Minibinder design against a Teredinibacter turnerae histidine kinase

The target is a histidine kinase from Teredinibacter turnerae, possibly a single domain of it: MNDELCPPSLFKEAQHLLTDAGFDVGAGVDRLRGNESKLLRLVKMFCESYMQAGEEIERLYKQGDLTNLQRLTHQIKGTAANVGAMAISRLAASIETPIKLGGTEVDEEALAALLDKLTDLQALHTALSDLECQLTGVCENGTLTKDDFLRELSVIKIELEADVASAMDMVERLKVSAKGTEYETESAKVDTMLMSFQLDELNEYIDNLLEAK

The starting binder is a 67-residue minibinder: DFFFFDDDDDFDDFSSNYQLLIFLLMRAQMNIYYFKIYDSDPEALEELEKSYKDLKNAIKKAKKKRQ

Structure prediction before any mutation:
């Protein structure tokens, strides 16, 4: 058995996937002060947010809605750059800039390439999730107990008020620990509410979970 | 206003959790944008704008704690 395959670093294996998808991994890690696991989280969130955006871009283009096409490509340019998705950012810029300058022509080759890159995000997201499961998932099934789940929720609730950034780390760890357990659905819902910043609903949901025993 | 970030300015010297908060802010701006264009439900828009306001406050707190 090859030692590199048996205990490989998740980030080392993920770099090939990111680079092939057009990400500048070095720049992304540098922006996060070396936090490789956070980069992977941000990339997965980027994929979730934009892997279906191609349909909206195509709809706006076919309708001739250049104002909204410019606005959407502007957002994609910024968010892609933020996570190191430089190929996507440059394609979005090539569509946005002529429109922002008053042009009515859309570079159809760049548009088609952008739609392809955005669709490819779905496969990247799946591949990163599968890789994470392969490297960690065999050992974690059924490890989160009820007492651990409730204890972690209690701490998360306190940190939501004191330090929401710390709470975000705690919820991410909770979601990973809960995978494959009977707490997976509840933990995923906590994460969804926090990532949507529905803080009142999230606090109420946590209170209900803590009261239900 | 749309938040726009590149490698020259807005992310320097901030924690990775701060970067996550900024990403969420940008995504919330996109969601409000879509809602104003394609949705007329004022209660749903109000909830989105509340989430955006809470997120801006969280970013302010994260900045102050870093200092």

All structures and outcomes here are computational, predicted by a model rather than measured in an assay.

The first candidate carries F14P and Y38F, and it ranks far lower than the starting design, which remains the current lead. No reliable pose emerges. Binder F14 only grazes target R33, while Y38 hydrogen-bonds to target E56 and R59. Phenylalanine lacks the hydroxyl for those bonds, but proline may also distort the loop at 14.

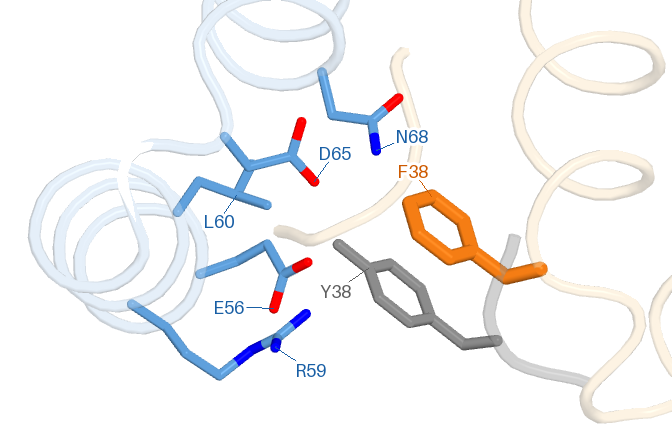
Y38F laid onto the earlier pose near target E56 and R59, with the old side chain gray, the new one orange and target residues blue. Each close-up shows one of several predicted models, with close polar atoms joined by dashes; the description keeps to bonds found in a majority of the models.

With M26Y and Y33D, predicted binding is improved, and both mutations enter the current lead. Binder Y26 rests on target T79, as the methionine did. Y33 lay against target N68, whereas D33 forms a salt bridge with target R71 and a hydrogen bond to Q75. A carboxylate suits these partners and plausibly drives the gain, though it is not tested alone.

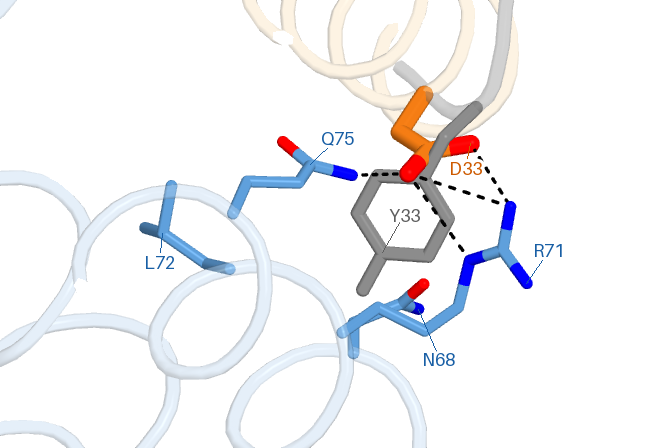
Y33D with target N68, R71, L72 and Q75.

A candidate combining D8P, S16G, Y26F and S51N is strongly disfavored by the calculation. The model cannot place it with confidence. In the current lead, binder D8 has no stable contact, S16 hydrogen-bonds to target N35, Y26 meets T79, and S51 bonds to the backbone of S196 and F197. Glycine may loosen the binder's third helix, but the four effects cannot be separated.

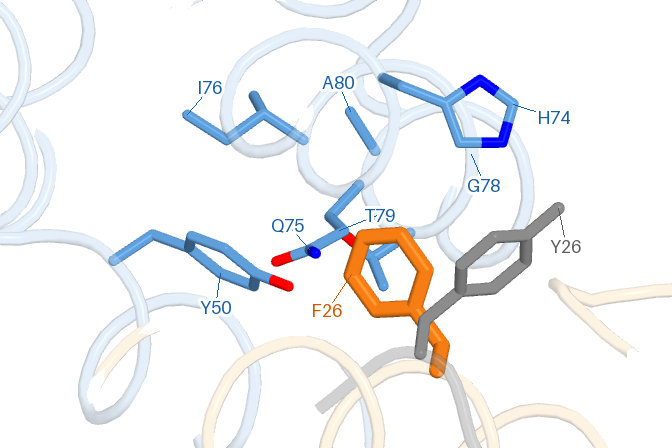
Y26F laid onto the earlier pose near target Q75, G78 and T79.

N17F with F23L ranks far lower. Binder N17 hydrogen-bonds to target K38, D169 and the A165 backbone, which a phenyl ring cannot do. F23 fills a hydrophobic pocket of target L42, M45, F46, T79 and V83, where a shorter, branched leucine may fit poorly. The candidate has no dependable pose to show which loss matters more.

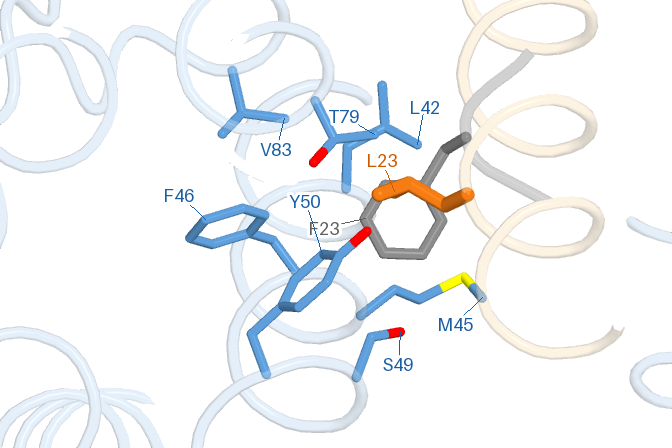
F23L among target L42, M45, F46, T79 and V83.

The calculation favors Y34R with S51N, and both join the current lead. Binder R34 keeps the tyrosine's contact with target E56 and adds a salt bridge, although neighboring Y38 loses its hold on E56. N51 trades the serine's backbone hydrogen bonds for packing against target F197 and Q198. The new charge pair is a likely contributor, and S51N alone evidently need not cause the collapse seen earlier.

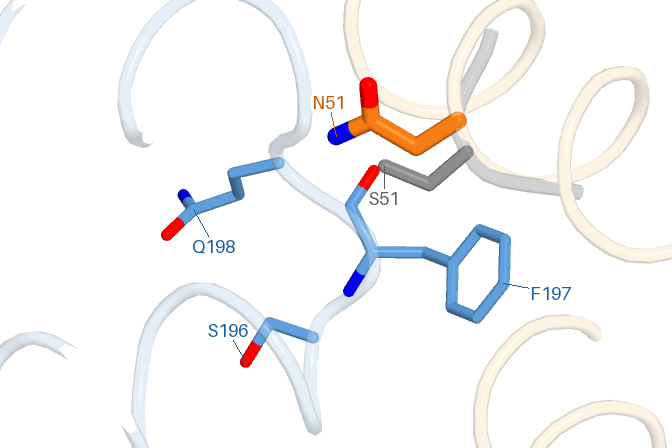
S51N beside target S196, F197 and Q198.

Predicted binding is sharply reduced by Q19D, Y26M, Q29L and D33Q, and no trustworthy pose remains. In the current lead, binder Q19 lies against target R31 and L32, while Y26, Q29 and D33 all meet target Q75. Changing these three together probably disrupts that patch, and neutral Q33 cannot keep the salt bridge to target R71.

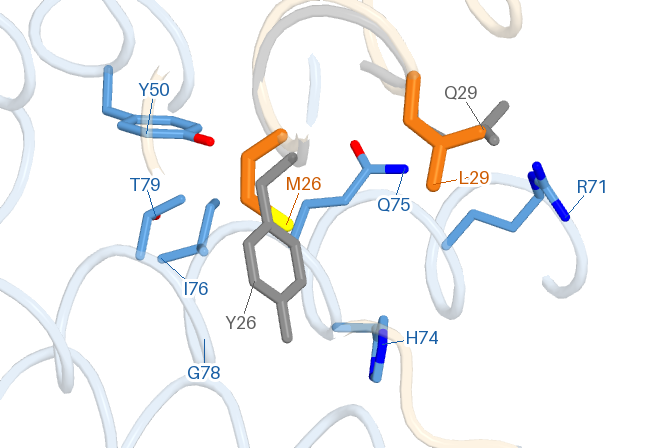
Y26M and Q29L laid onto the earlier pose near target Q75, G78 and T79.

The combination L20E, F23L, L24E and I37T ranks far below the current lead. Its placement is uncertain. Binder L20, F23 and L24 together cover a nonpolar surface that includes target L42, M45, M168 and M195, and I37 touches N68. Burying two glutamates on that surface would strip them of water, a likely cause of the drop.

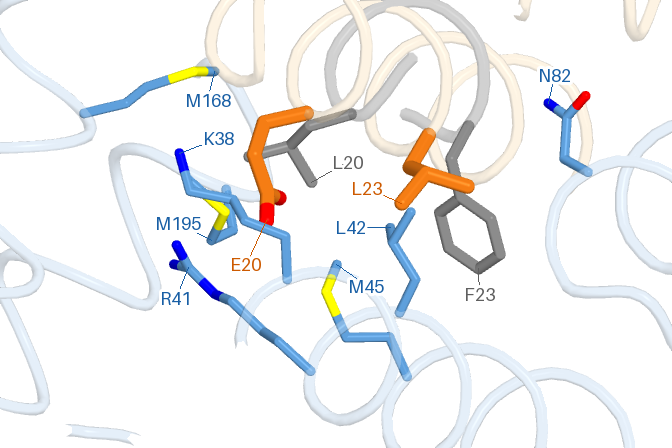
F23L and L20E laid onto the earlier pose near target L42, M45, M168 and M195.

Q29M with D33E is disfavored by the calculation. Binder E33 keeps the salt bridge to target R71 but loses the hydrogen bond to Q75. M29 only brushes Q75, and Y26 also loses contact with it. This suggests that the charge pair is not enough, and that the shorter aspartate and Q29 help by engaging Q75.

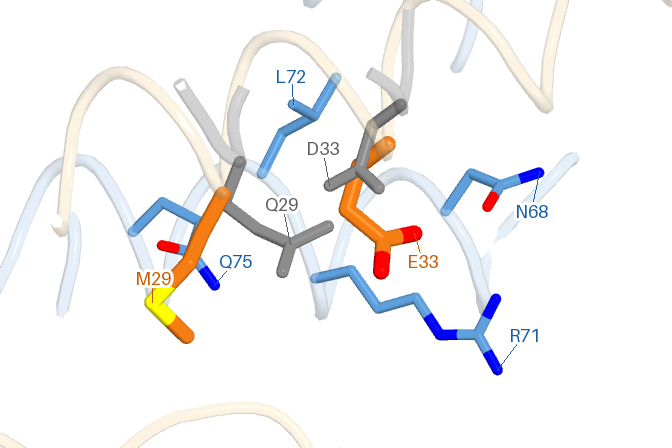
D33E and Q29M with target R71 and Q75.

For D10K, S16A, L21F and N51M, predicted binding is greatly reduced. No convincing complex forms. Binder D10 and S16 make only marginal contacts in the current lead, whereas L21 sits against target M168 and F197, and N51 against F197 and Q198. Bulkier side chains may crowd F197, though no single mutation can be blamed.

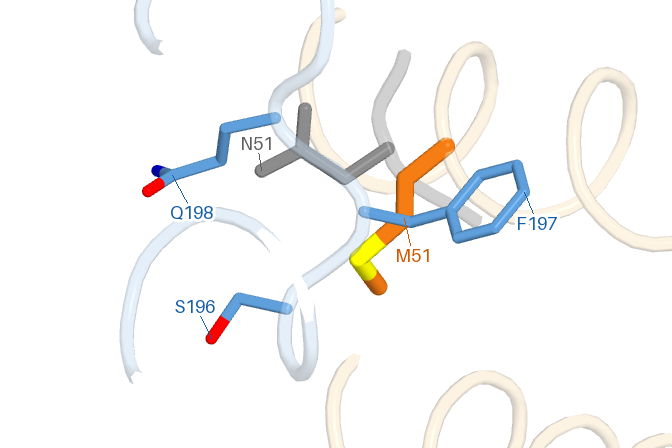
N51M near target S196, F197 and Q198.

The candidate with N17Q, R34Y, D54R and L55R ranks much lower. It adopts a different pose, in which binder Q17 skims target R31 and the asparagine's hydrogen bonds are gone. Y34 loses target E56. D54 and L55 both lay against target F197, but the arginines leave it, R54 grazing Q198 and R55 meeting S196. Losing several anchors at once probably explains the move.

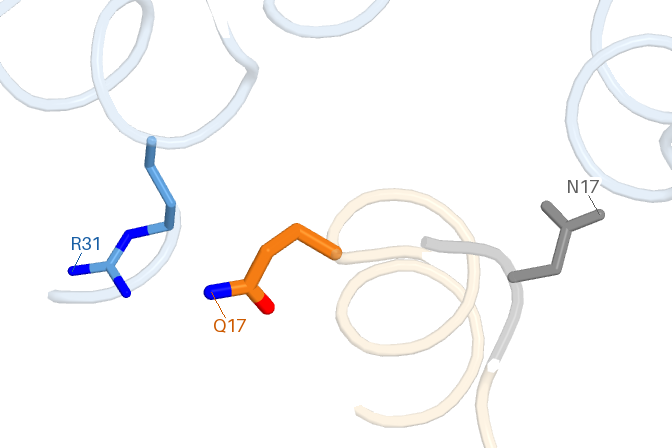
N17Q near target R31, with the old binder laid onto the new pose.

S16A, Q19L, R34Y and K61V together are heavily disfavored by the calculation. The binder shifts, with A16 against target K38 and L19 moving from target R31 and L32 to L42 and N82. Y34 again has no stable partner, V61 loses a faint contact with target E161, and N17 loses its bond to target D169. The added packing apparently does not make up for the lost polar interactions.

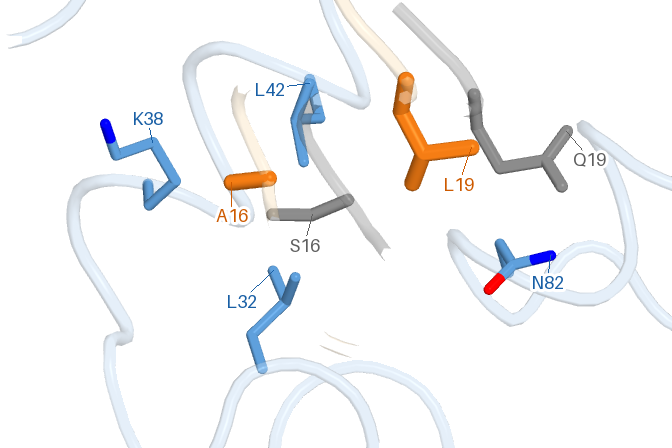
Q19L and S16A near target L32, K38, L42 and N82, with the old binder laid onto the new pose.

Y26G with A58G leaves predicted binding greatly reduced. Binder Y26 covered target Q75, G78 and T79, and A58 touched F197. Neither glycine holds a contact. Both positions lie in helices, so extra backbone flexibility may add to the cost of the missing side chains.

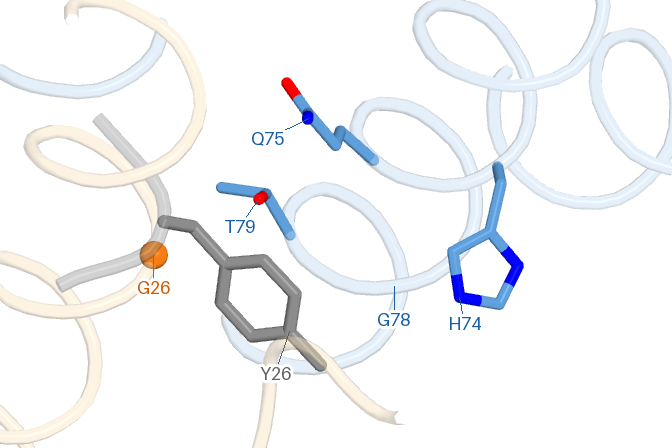
Y26G beside target Q75, G78 and T79.

With I37M and E47R, predicted binding is essentially unchanged, and neither is carried forward. Binder M37 meets target N68 just as isoleucine did. R47 removes the like-charge pairing of E47 with target E201 but makes little contact itself, so that repulsion seems to be a minor cost.

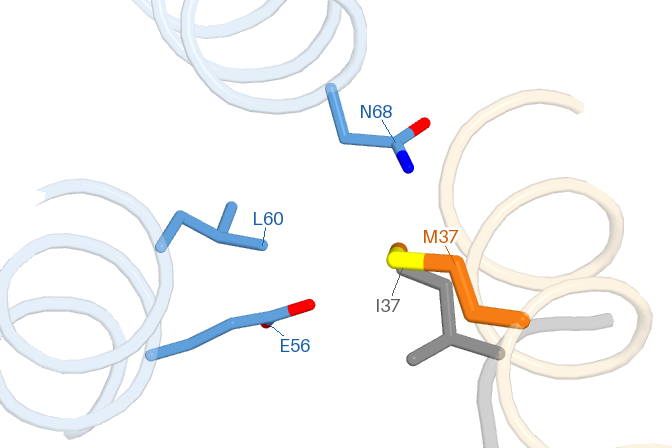
I37M with target E56, L60 and N68.

The pair F23Q and D33L ranks far lower, and the model settles on no credible pose. Binder Q23 would bring a polar amide to the pocket at target L42, M45 and F46, while L33 can pair with neither R71 nor Q75 of the target. Each site receives the opposite of the chemistry it appears to prefer.

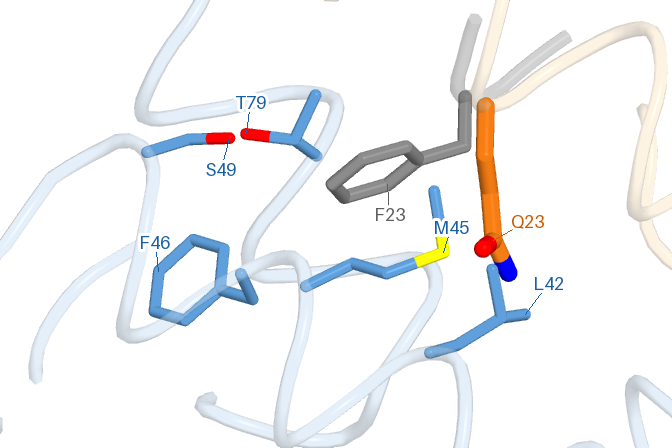
F23Q laid onto the earlier pose near target L42, M45, F46 and T79.

The calculation strongly disfavors N17R with Y26F. The binder docks differently: R17 has no lasting contact, and F26 leaves target Q75, G78 and T79 for R31, L32, L42 and N82. Arginine may be repelled by target K38, to which N17 bonded. The contacts do not reveal whether the missing tyrosine hydroxyl also matters.

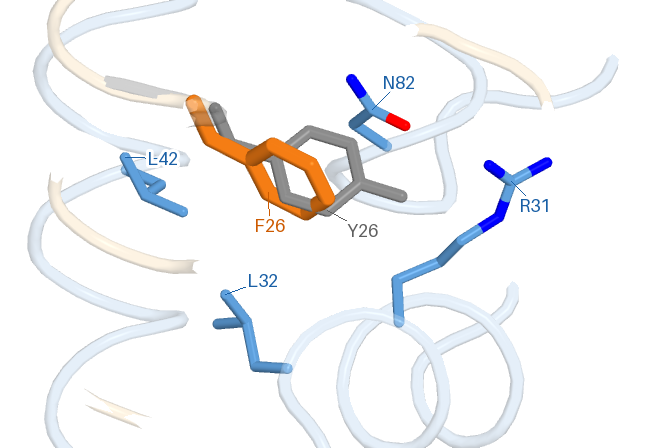
Y26F near target R31, L32, L42 and N82, with the old binder laid onto the new pose.

A candidate with S16P, Y18D, F23M and R27K ranks higher and becomes the current lead. Where serine made only light contact, binder P16 nestles against target L32, R33, N35 and K38, and proline is often well tolerated near the start of a helix. M23 stays in the hydrophobic pocket, touching target L42, T79 and V83, perhaps because it is more flexible than leucine and less polar than glutamine. Binder F3 and F11 also gain contacts. These gains may outweigh two apparent costs: D18, replacing a tyrosine with no stable contact, sits near the like charge of target D163, and K27 loses the arginine's bond to the target M195 backbone. No mutation can be credited individually.

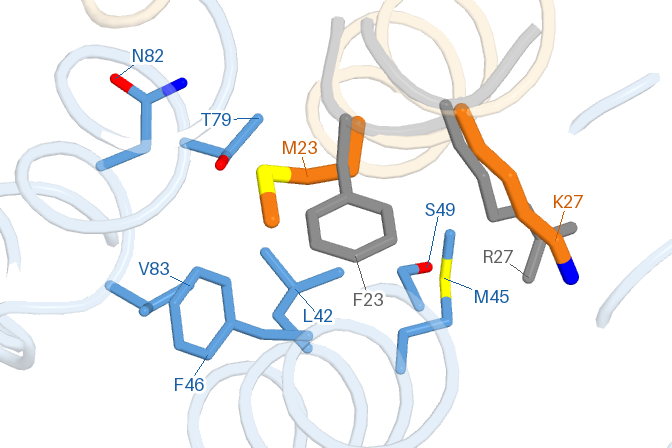
F23M and R27K near target L42, S49, T79 and V83.

This design is the best overall, ranking far higher than the start with a confidently predicted interface. It carries S16P, Y18D, F23M, M26Y, R27K, Y33D, Y34R and S51N: DFFFFDDDDDFDDFSPNDQLLIMLLYKAQMNIDRFKIYDSDPEALEELEKNYKDLKNAIKKAKKKRQ

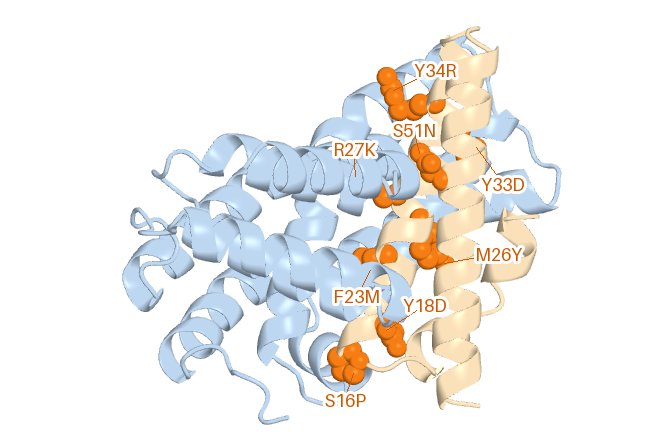
The final complex, with the target pale blue, the binder pale orange and side chains that differ from the start as orange spheres.

For this target, the predictions favor a binder helix with a hydrophobic center and polar anchors on either side. The center uses leucines at binder positions 20, 21 and 24 and methionine or phenylalanine at 23, covering target L42, M45, M168 and M195. Tyrosine at 26 covers target Q75 and T79. At one end, the favored residues are proline at 16 and asparagine at 17, both meeting target K38. At the other, they are aspartate at 33 for target R71 and Q75, and arginine at 34 and tyrosine at 38 for target E56. On the next helix, binder N51, D54, L55 and A58 enclose target F197, while K50 pairs with target D200.

The predictions argue against charged or polar replacements in the hydrophobic center, leucine at 23, glycine in the contacting helices, larger residues at 17, and giving up Y26 or D33. Positions 37 and 47 look more tolerant. Since every candidate changes at least two residues, these preferences are inferred from combinations.